# A nanobody at the strand and helix of an NTF2 family protein

A valine sat in the middle of this site, on a strand beside a helix, offering a binder its backbone for hydrogen bonding and its side chain for packing. It belonged to our target, a nuclear transport factor 2 family protein from Actinomycetota.

The target's sequence: MTPQEIAEKHINAVSAGDPVLMAADYADDAILIRGSDTYFGKTEIYGYFKSVPERLGTAEVEFTNVEIKGNTIVFDWRISNSSANASGQDHLVIANGLIVKQEVFLKESDF

The starting nanobody: QVQLVESGGGLVQPGRSLRLSCAASGYLLKFLTVAWYRQAPGKQRELVASITSKGSTNYADSVKGRFTISRDNGKNTVYLQMNSLKPEDTAVYYCNVKGQEYWGQGTQVTVSS

This is the structural model for those sequences.
């Protein structure tokens, strides 16, 4: 899959709150860095994704930027429903049609 | 790196139509809320129409029924179809992504007999 195809699939999975689909395009040895937390490999990343629907509750994710820069996807997101206020930017590095690295940069977070 | 380019403006007679285009590079517009604004000389910039990522639209009362916002995700482009143009529609038209501070040059629409 191209970086654009991965971005579309991943963003749709995030919007659906489906941890299986959210993890689908990660390499087995992918790394996700979020603040002081680092998740090593697809299994740990999937475990993190399983926590996301519970933490969102009824809140929805709005995307405010989606950029494709060669083999890097950059997206900005915001959660502004009554139960949570958060925003951030994610950088995803694509190699061999899979996500190999992700960095989550939190801007505002009760999340 | 990212760019929105407005086009399709011109000089037209009252009652005629124009279609404006907002083409993006470096963005994927399909997931974003995009809006058209206009600014006439000496006036504040005003919202004309918006379209969300889910396809919901909103229009200013002054253009409702005459203007239609749409998107073509295959071309990464948002359109404003402007029918039954009036002299009051004369302005520079801008497109913008919700939550971003970038504003392009816009495209001039002039409606005059």
């Amino acid at each position: 899959m191209t970086p654009q195809e991965i971005a579309e699939k991943h963003i749709n999975a995030v919007s659906a709150g489906d941890p299986v689909l959210m993890a689908a395009d990660y390499a087995d040895d992918a790394i996700l860095i979020r603040g002081s937390d680092t998740y090593f490999g697809k299994t740990e990343i999937y475990g993190y994704f399983k926590s996301v629907p519970e933490r969102l509750g009824t809140a929805e994710v709005e995307f405010t930027n989606v950029e494709i820069k060669g083999n890097t996807i950059v997206f900005d997101w915001r959660i502004s429903n009554s139960s949570a206020n958060a925003s951030g930017q994610d950088h995803l590095v694509i190699a061999n049609g899979l996500i190999v690295k992700q960095e989550v940069f939190l801007k505002e977070s009760d999340f | 790196q990212v760019q929105l380019v407005e086009s399709g403006g011109g000089l037209v007679q009252p009652g005629r139509s124009l279609r404006l285009s907002c083409a993006a590079s470096g963005y994927l517009l399909k997931f974003l809320t995009v809006a058209w604004y206009r600014q006439a000389p000496g006036k504040q910039r005003e919202l004309v129409a918006s379209i969300t990522s889910k396809g919901s639209t909103n229009y200013a009362d002054s253009v409702k029924g005459r203007f239609t916002i749409s998107r073509d995700n295959g071309k990464n482009t948002v359109y404003l179809q402007m029918n039954s143009l009036k002299p009051e529609d004369t302005a520079v038209y801008y497109c913008n992504v919700k939550g971003q501070e970038y504003w392009g040059q816009g495209t001039q629409v002039t409606v005059s007999s």

Every structure and every verdict on binding here was predicted by computer, and none was measured. Residues are numbered sequentially along each chain, not by an antibody scheme.

That valine was V66. In the starting model, the binder's CDR1 lay along the strand, with L28 and G26 hydrogen bonded, backbone to backbone, to target V66 and I68 respectively. Binder L32 rested on target F63, T64 and N65, while binder K30 and F31 faced the helix. From CDR2, K54 reached target E60, and from CDR3, K98 and Q100 met the strand. Each mutant was made from the best design so far, which I will call the template, and was judged against it.

## CDR1 along the strand

We began with L28M, and predicted affinity increased. The leucine had packed against target Q4 and V66. Methionine did the same, kept the backbone bond and also reached I68, although binder L32 lost touch with target F63. Its longer, more flexible side chain probably fitted the space between helix and strand better. This mutant became the template.

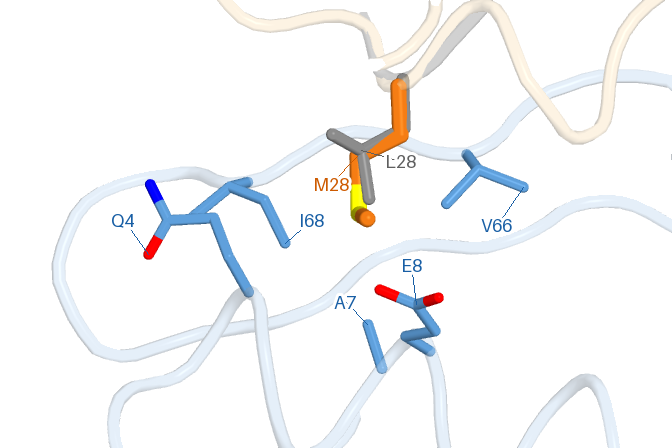
L28M is shown with the old side chain in gray, the new one in orange, and target Q4, A7, E8, V66 and I68 in blue. These views use one predicted model apiece and draw its polar contacts as dashes; the text follows the consensus of the predictions, so the two can differ.

G26K together with L32Q was expected to be a far weaker binder. Binder G26 had bonded to the backbone of target I68, and L32 had lain against T64 and N65, but the mutant could not be placed reliably on the target. A polar amide may have suited that packing role poorly, though either mutation could have been responsible.

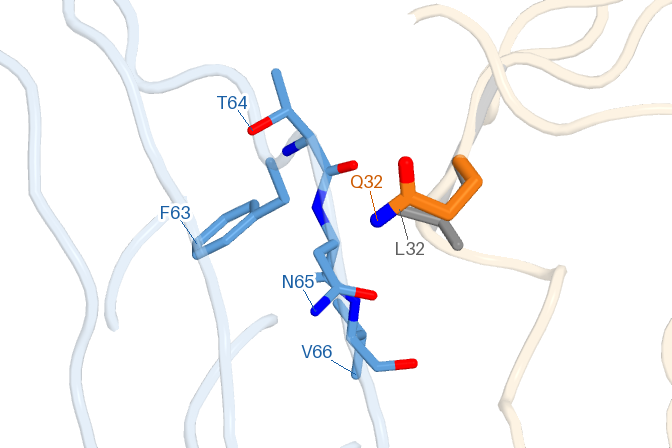
L32Q is overlaid on the template's pose beside target F63, T64, N65 and V66.

At the same positions, G26N with L32V raised predicted affinity, and both mutations were carried forward. Asparagine preserved the backbone bond to target I68, and valine still covered T64 and N65. The visible gain lay at binder Y27, which now packed against target N65 and hydrogen bonded to it and to the V66 backbone. Perhaps the loop had settled more snugly, but neither mutation could be credited separately.

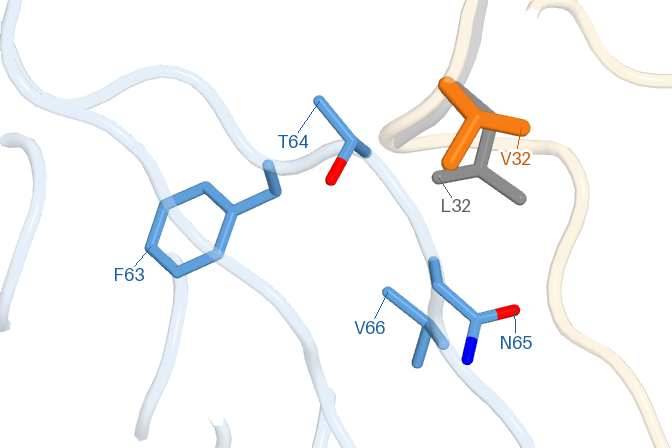
L32V is seen against target F63, T64, N65 and V66.

With Y27F, predicted affinity decreased. The ring still lay across target N65, V66 and E67, but without the hydroxyl, the hydrogen bonds to N65 and the V66 backbone disappeared. Binder M28 also came away from target E8, and binder V32 from N65. The hydroxyl therefore seemed to help hold the loop against the strand.

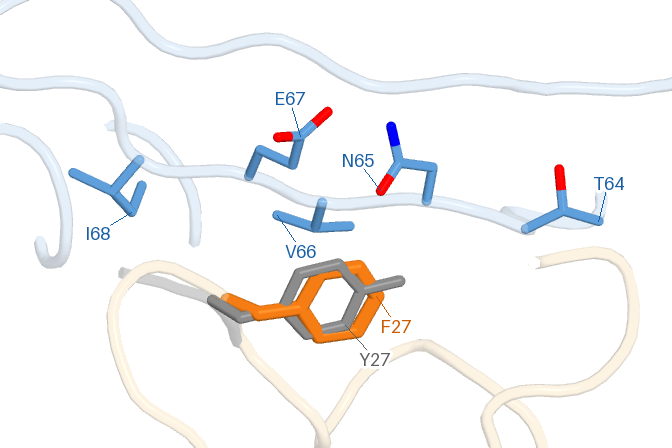
Y27F appears alongside the target strand from T64 to I68.

## Where CDR3 met the strand

V97N, in CDR3, gave what was expected to be a weaker binder. The valine had only grazed target T64, and asparagine did little more, brushing T64 and N65. Meanwhile, binder Y27 lost its bond to the target V66 backbone, and binder Q100 stopped packing against N65. I would infer that V97 worked indirectly, by supporting the residues that met the target.

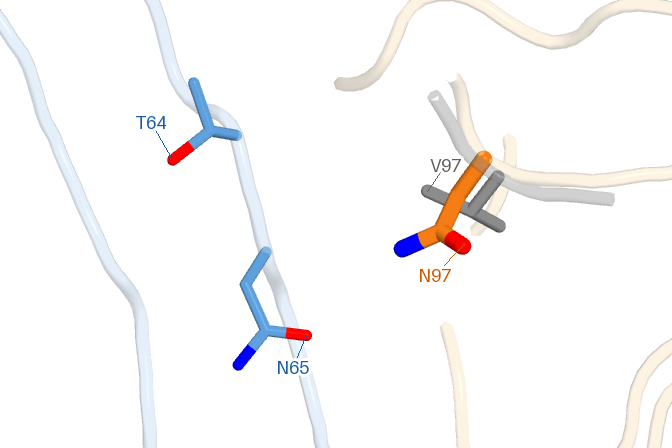
V97N is drawn with target T64 and N65.

## The aromatic residues of the interface

When the mutation was Y27W, predicted affinity fell steeply. Tyrosine had combined packing along target N65 to E67 with hydrogen bonding, whereas the tryptophan mutant had no dependable binding pose. The larger indole may not have fitted, and it could not have put a hydroxyl in the same place.

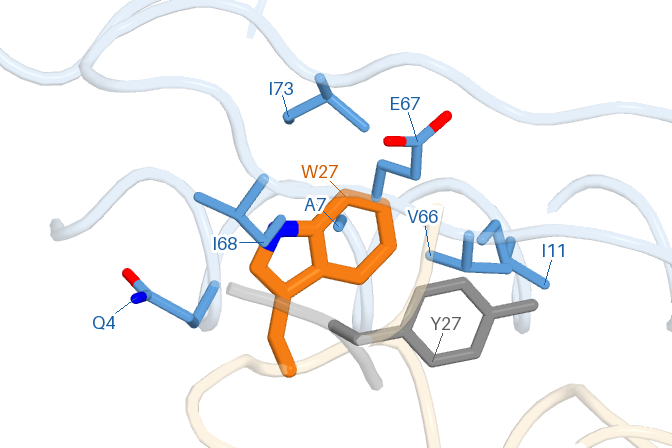
W27 of the Y27W mutant is superimposed on the template's pose among target Q4, A7, I11, V66, E67, I68 and I73.

F31L was predicted to bind much more weakly. The binder's phenylalanine had spanned target E8, I11 and N12 on the helix and V66 on the strand. Leucine no longer reached N12, and binder M28, V32 and Q100 each lost some packing. A salt bridge gained between binder K98 and target E62 did not make up for that. This surface apparently preferred a broad, flat ring to a branched hydrocarbon.

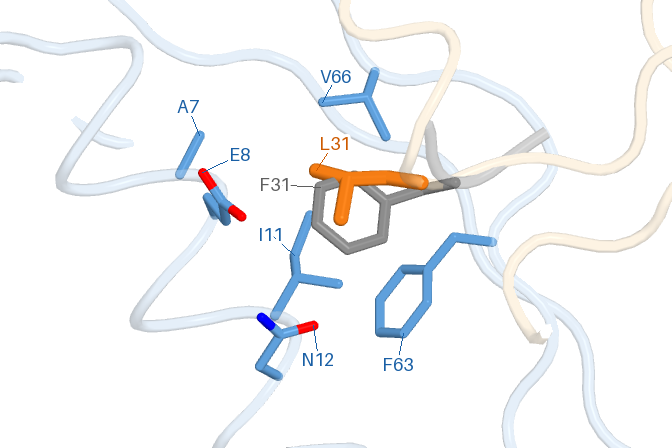
F31L is shown amid target A7, E8, I11, N12, F63 and V66.

Pairing Y27F with Y102R left predicted affinity about where it was, and the template stayed. F27 again lacked the tyrosine's hydrogen bonds. In CDR3, Y102 had hydrogen bonded to target E67, and arginine replaced that with a salt bridge and added a hydrogen bond to N65. Binder Q100 also traded its packing on N65 for a hydrogen bond. Since Y27F alone had been unfavorable, the arginine probably compensated.

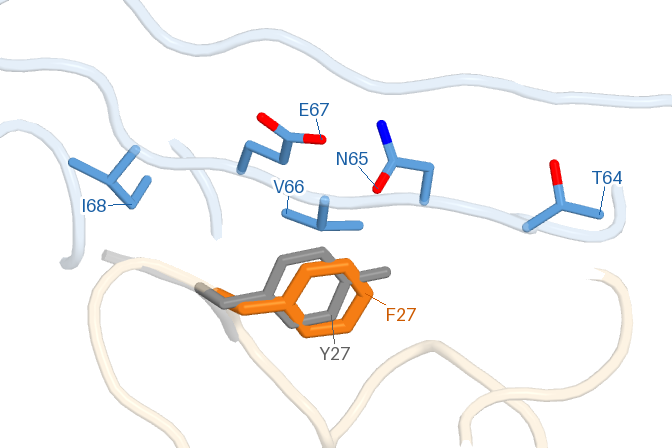
Y27F, from the mutant also carrying Y102R, is pictured with target T64 through I68.

Combining Y27F with F31G brought a large decrease in predicted affinity. No trustworthy complex emerged, so we could see only what had been removed: the hydroxyl that bonded to the target strand and the ring that covered E8, I11, N12 and V66. The drop exceeded that for Y27F alone, which pointed to the lost ring, or glycine's flexibility, as an added cost.

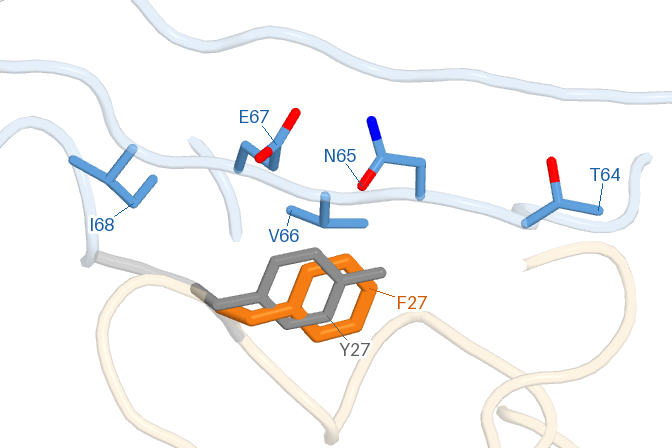
Y27F, from the mutant also carrying F31G, lies beside target T64 through I68.

## CDR2 and the acidic loop residue

The charge reversal K54D lowered predicted affinity. The binder's lysine had formed a salt bridge with target E60, while aspartate, plausibly repelled, found no lasting partner. The whole pose shifted. Binder N26 gained contacts with target Q4 and I68, and F31 with F63, but Y27 lost its bond to the V66 backbone, M28 left I68, and K30 no longer packed against E8.

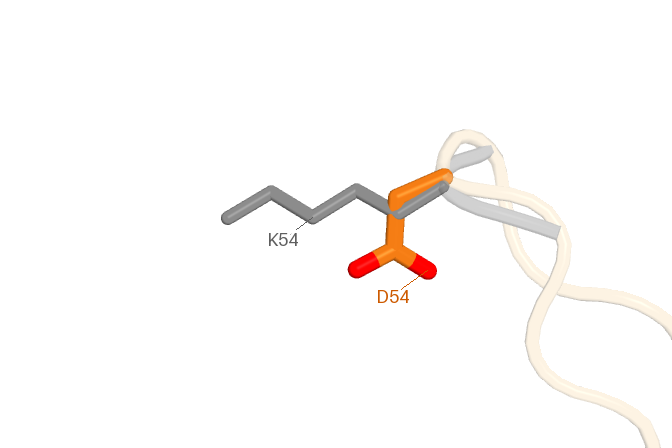
K54D is shown with the old binder laid onto the new pose and no target residue near enough to draw.

## CDR1 and CDR3 around the strand

A mutant carrying Y27G and V32N was expected to be a much weaker binder. Between them, the original side chains had covered the target strand from T64 to E67. With the ring removed and the valine made polar, the model found no convincing way to dock the nanobody. How the damage divided between the mutations remained unknown.

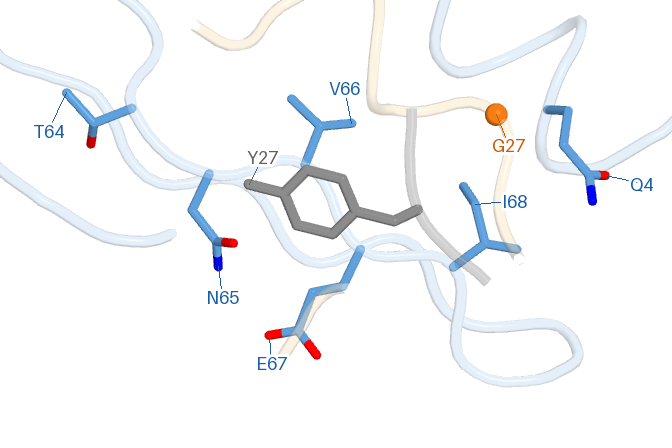
Y27G is placed on the template's pose near target Q4 and T64 through I68.

Predicted affinity also decreased with Y102D. The tyrosine's hydrogen bond to target E67 vanished, aspartate made no persistent contact, and binder Q100 lost its packing against N65. A short, negative side chain was probably a poor neighbor for that glutamate, consistent with the apparent benefit of arginine here.

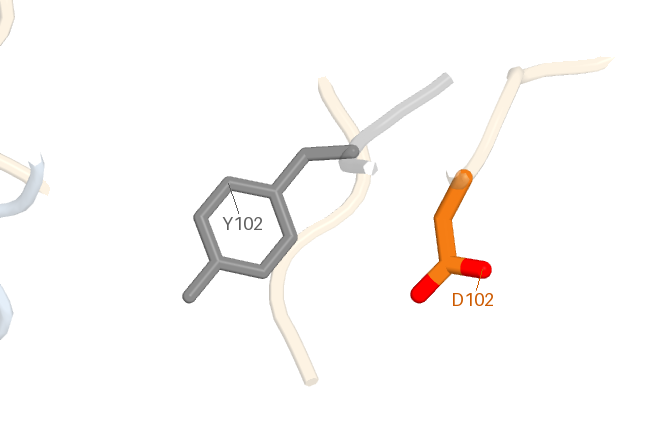
Y102D appears with the old binder superimposed on the new pose, without any target residue in drawing range.

V97S, too, was modelled as a weaker binder. Serine skimmed target T64 just as valine had, so the direct contact explained little. However, binder Y27 lost its bond to the V66 backbone, and binder Q100 lost its bond to the T64 backbone along with its packing on N65. As with asparagine, a polar residue here seemed to unsettle its neighbors.

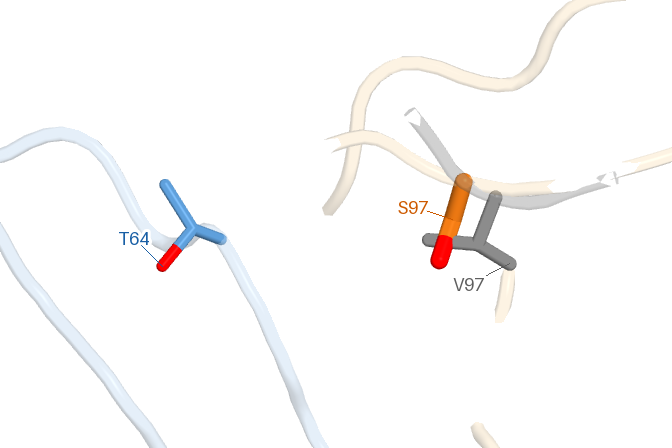
V97S is seen next to target T64.

## The rim of the interface

M28L with K30S made no appreciable difference to predicted affinity, and neither mutation was kept. In this template, M28 touched target E8, V66 and I68. Leucine touched Q4 and V66 and retained the backbone bond, while serine gave up the lysine's packing and salt bridge with E8. Given methionine's earlier advantage, these contacts did not explain the tie, though it suggested that the salt bridge was dispensable.

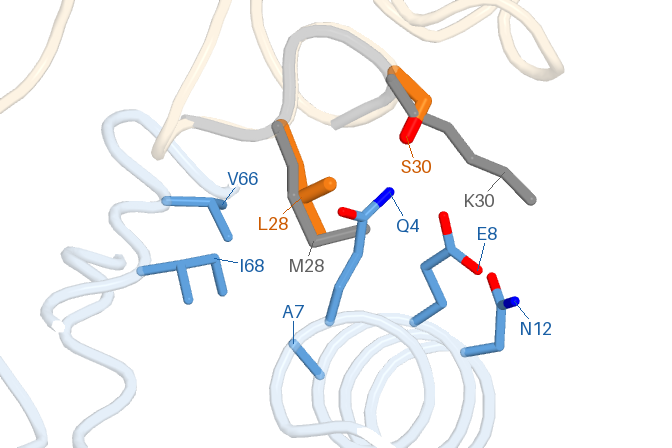
M28L and K30S are drawn with target Q4, A7, E8, N12, V66 and I68.

Y102F was expected to be a stronger binder, and it became the template. Removing the hydroxyl cost the hydrogen bond to target E67, leaving a ring in only glancing contact with N65 and E67, so the contacts offered no clear reason for the gain. One possibility was that the bond had never repaid the cost of stripping water from its polar partners.

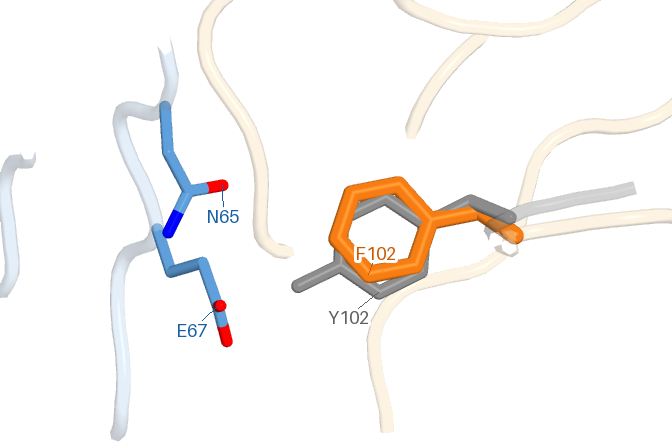
Y102F is pictured near target N65 and E67.

## CDR1 across helix and strand

Introducing F31W and V32S together decreased predicted affinity sharply. Tryptophan kept target E8, I11 and V66 but exchanged N12 for F63. Serine replaced the valine's packing on T64 and N65 with a hydrogen bond to the T64 backbone, and binder Y27 lost its bond to V66. Extra bulk at one position, lost packing at the other, or both could have been to blame.

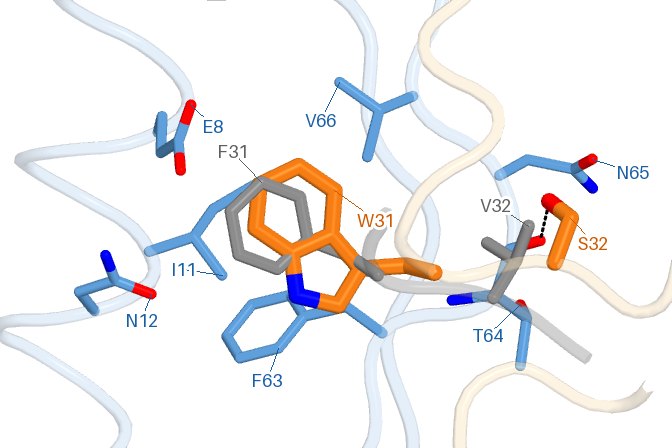
F31W and V32S are shown with target E8, I11, N12 and F63 through V66.

V32T on its own was predicted to be a far weaker binder. Threonine is nearly valine's shape, with a hydroxyl in place of a methyl, yet it left target N65 and scarcely met T64. Binder Y27 lost its bond to V66, M28 its packing on I68, and K30 its packing on E8. New contacts from binder F31 to F63 and from Q100 to N65 did not compensate. Position 32 seemed to need a nonpolar surface to seat the loop.

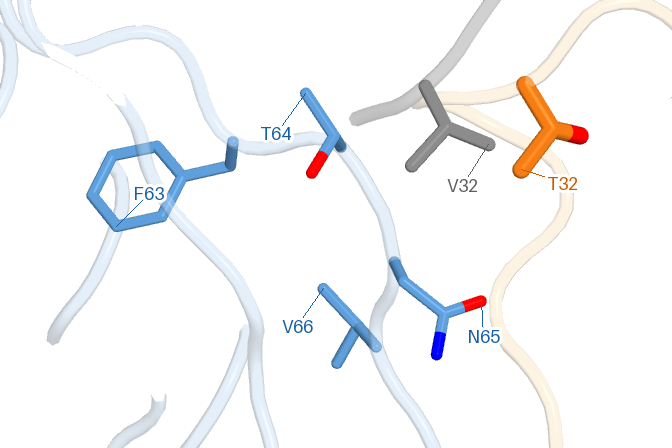
V32T appears against target F63, T64, N65 and V66.

Y27N produced a large fall in predicted affinity, with no reliable pose to inspect. Asparagine can form hydrogen bonds, but it was presumably too short to reproduce the tyrosine's, and it had no ring to lay over target N65, V66 and E67.

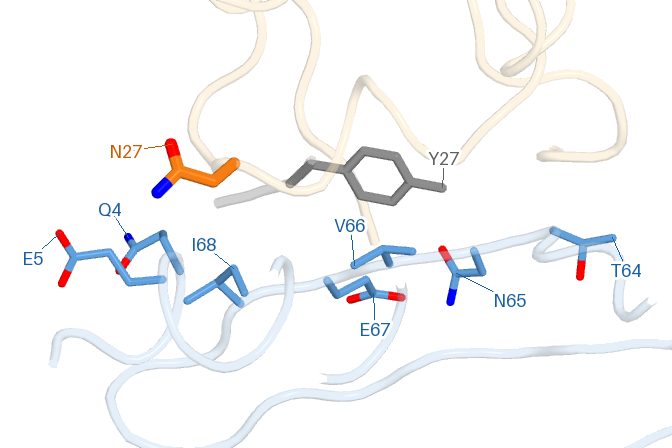
Y27N is overlaid on the template's pose with target Q4, E5 and T64 through I68.

## The interface as a whole

The best design overall carried G26N, L28M, L32V and Y102F. It was expected to be a much stronger binder than the starting nanobody, and its interface was modelled with confidence.

Its sequence: QVQLVESGGGLVQPGRSLRLSCAASNYMLKFVTVAWYRQAPGKQRELVASITSKGSTNYADSVKGRFTISRDNGKNTVYLQMNSLKPEDTAVYYCNVKGQEFWGQGTQVTVSS

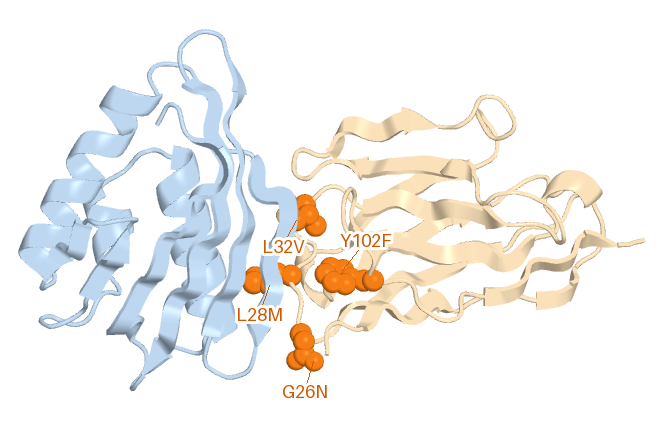
The whole final complex shows the target in pale blue, the binder in pale orange, and the side chains that differ from the start as orange spheres.

So what did this target want? The predictions favored a CDR1 whose backbone paired with target V66 and I68, held there by closely fitting side chains. At binder position 27 they favored tyrosine, with its ring on the strand and its hydroxyl bonded to it. At 28 they leaned toward methionine, at 31 they favored phenylalanine bridging helix and strand, and at 32 a nonpolar residue such as valine over target T64 and N65. Asparagine at 26 came with that valine and was never tested alone.

Around this core, the predictions favored lysine at 54 facing target E60, valine at 97, and phenylalanine, or possibly arginine, at 102, while the lysine at 30 appeared negotiable. They argued against acids at 54 and 102, against polar residues at 32 and 97, and against shrinking or enlarging the rings at 27 and 31, although the larger ring at 31 was tried only alongside another mutation.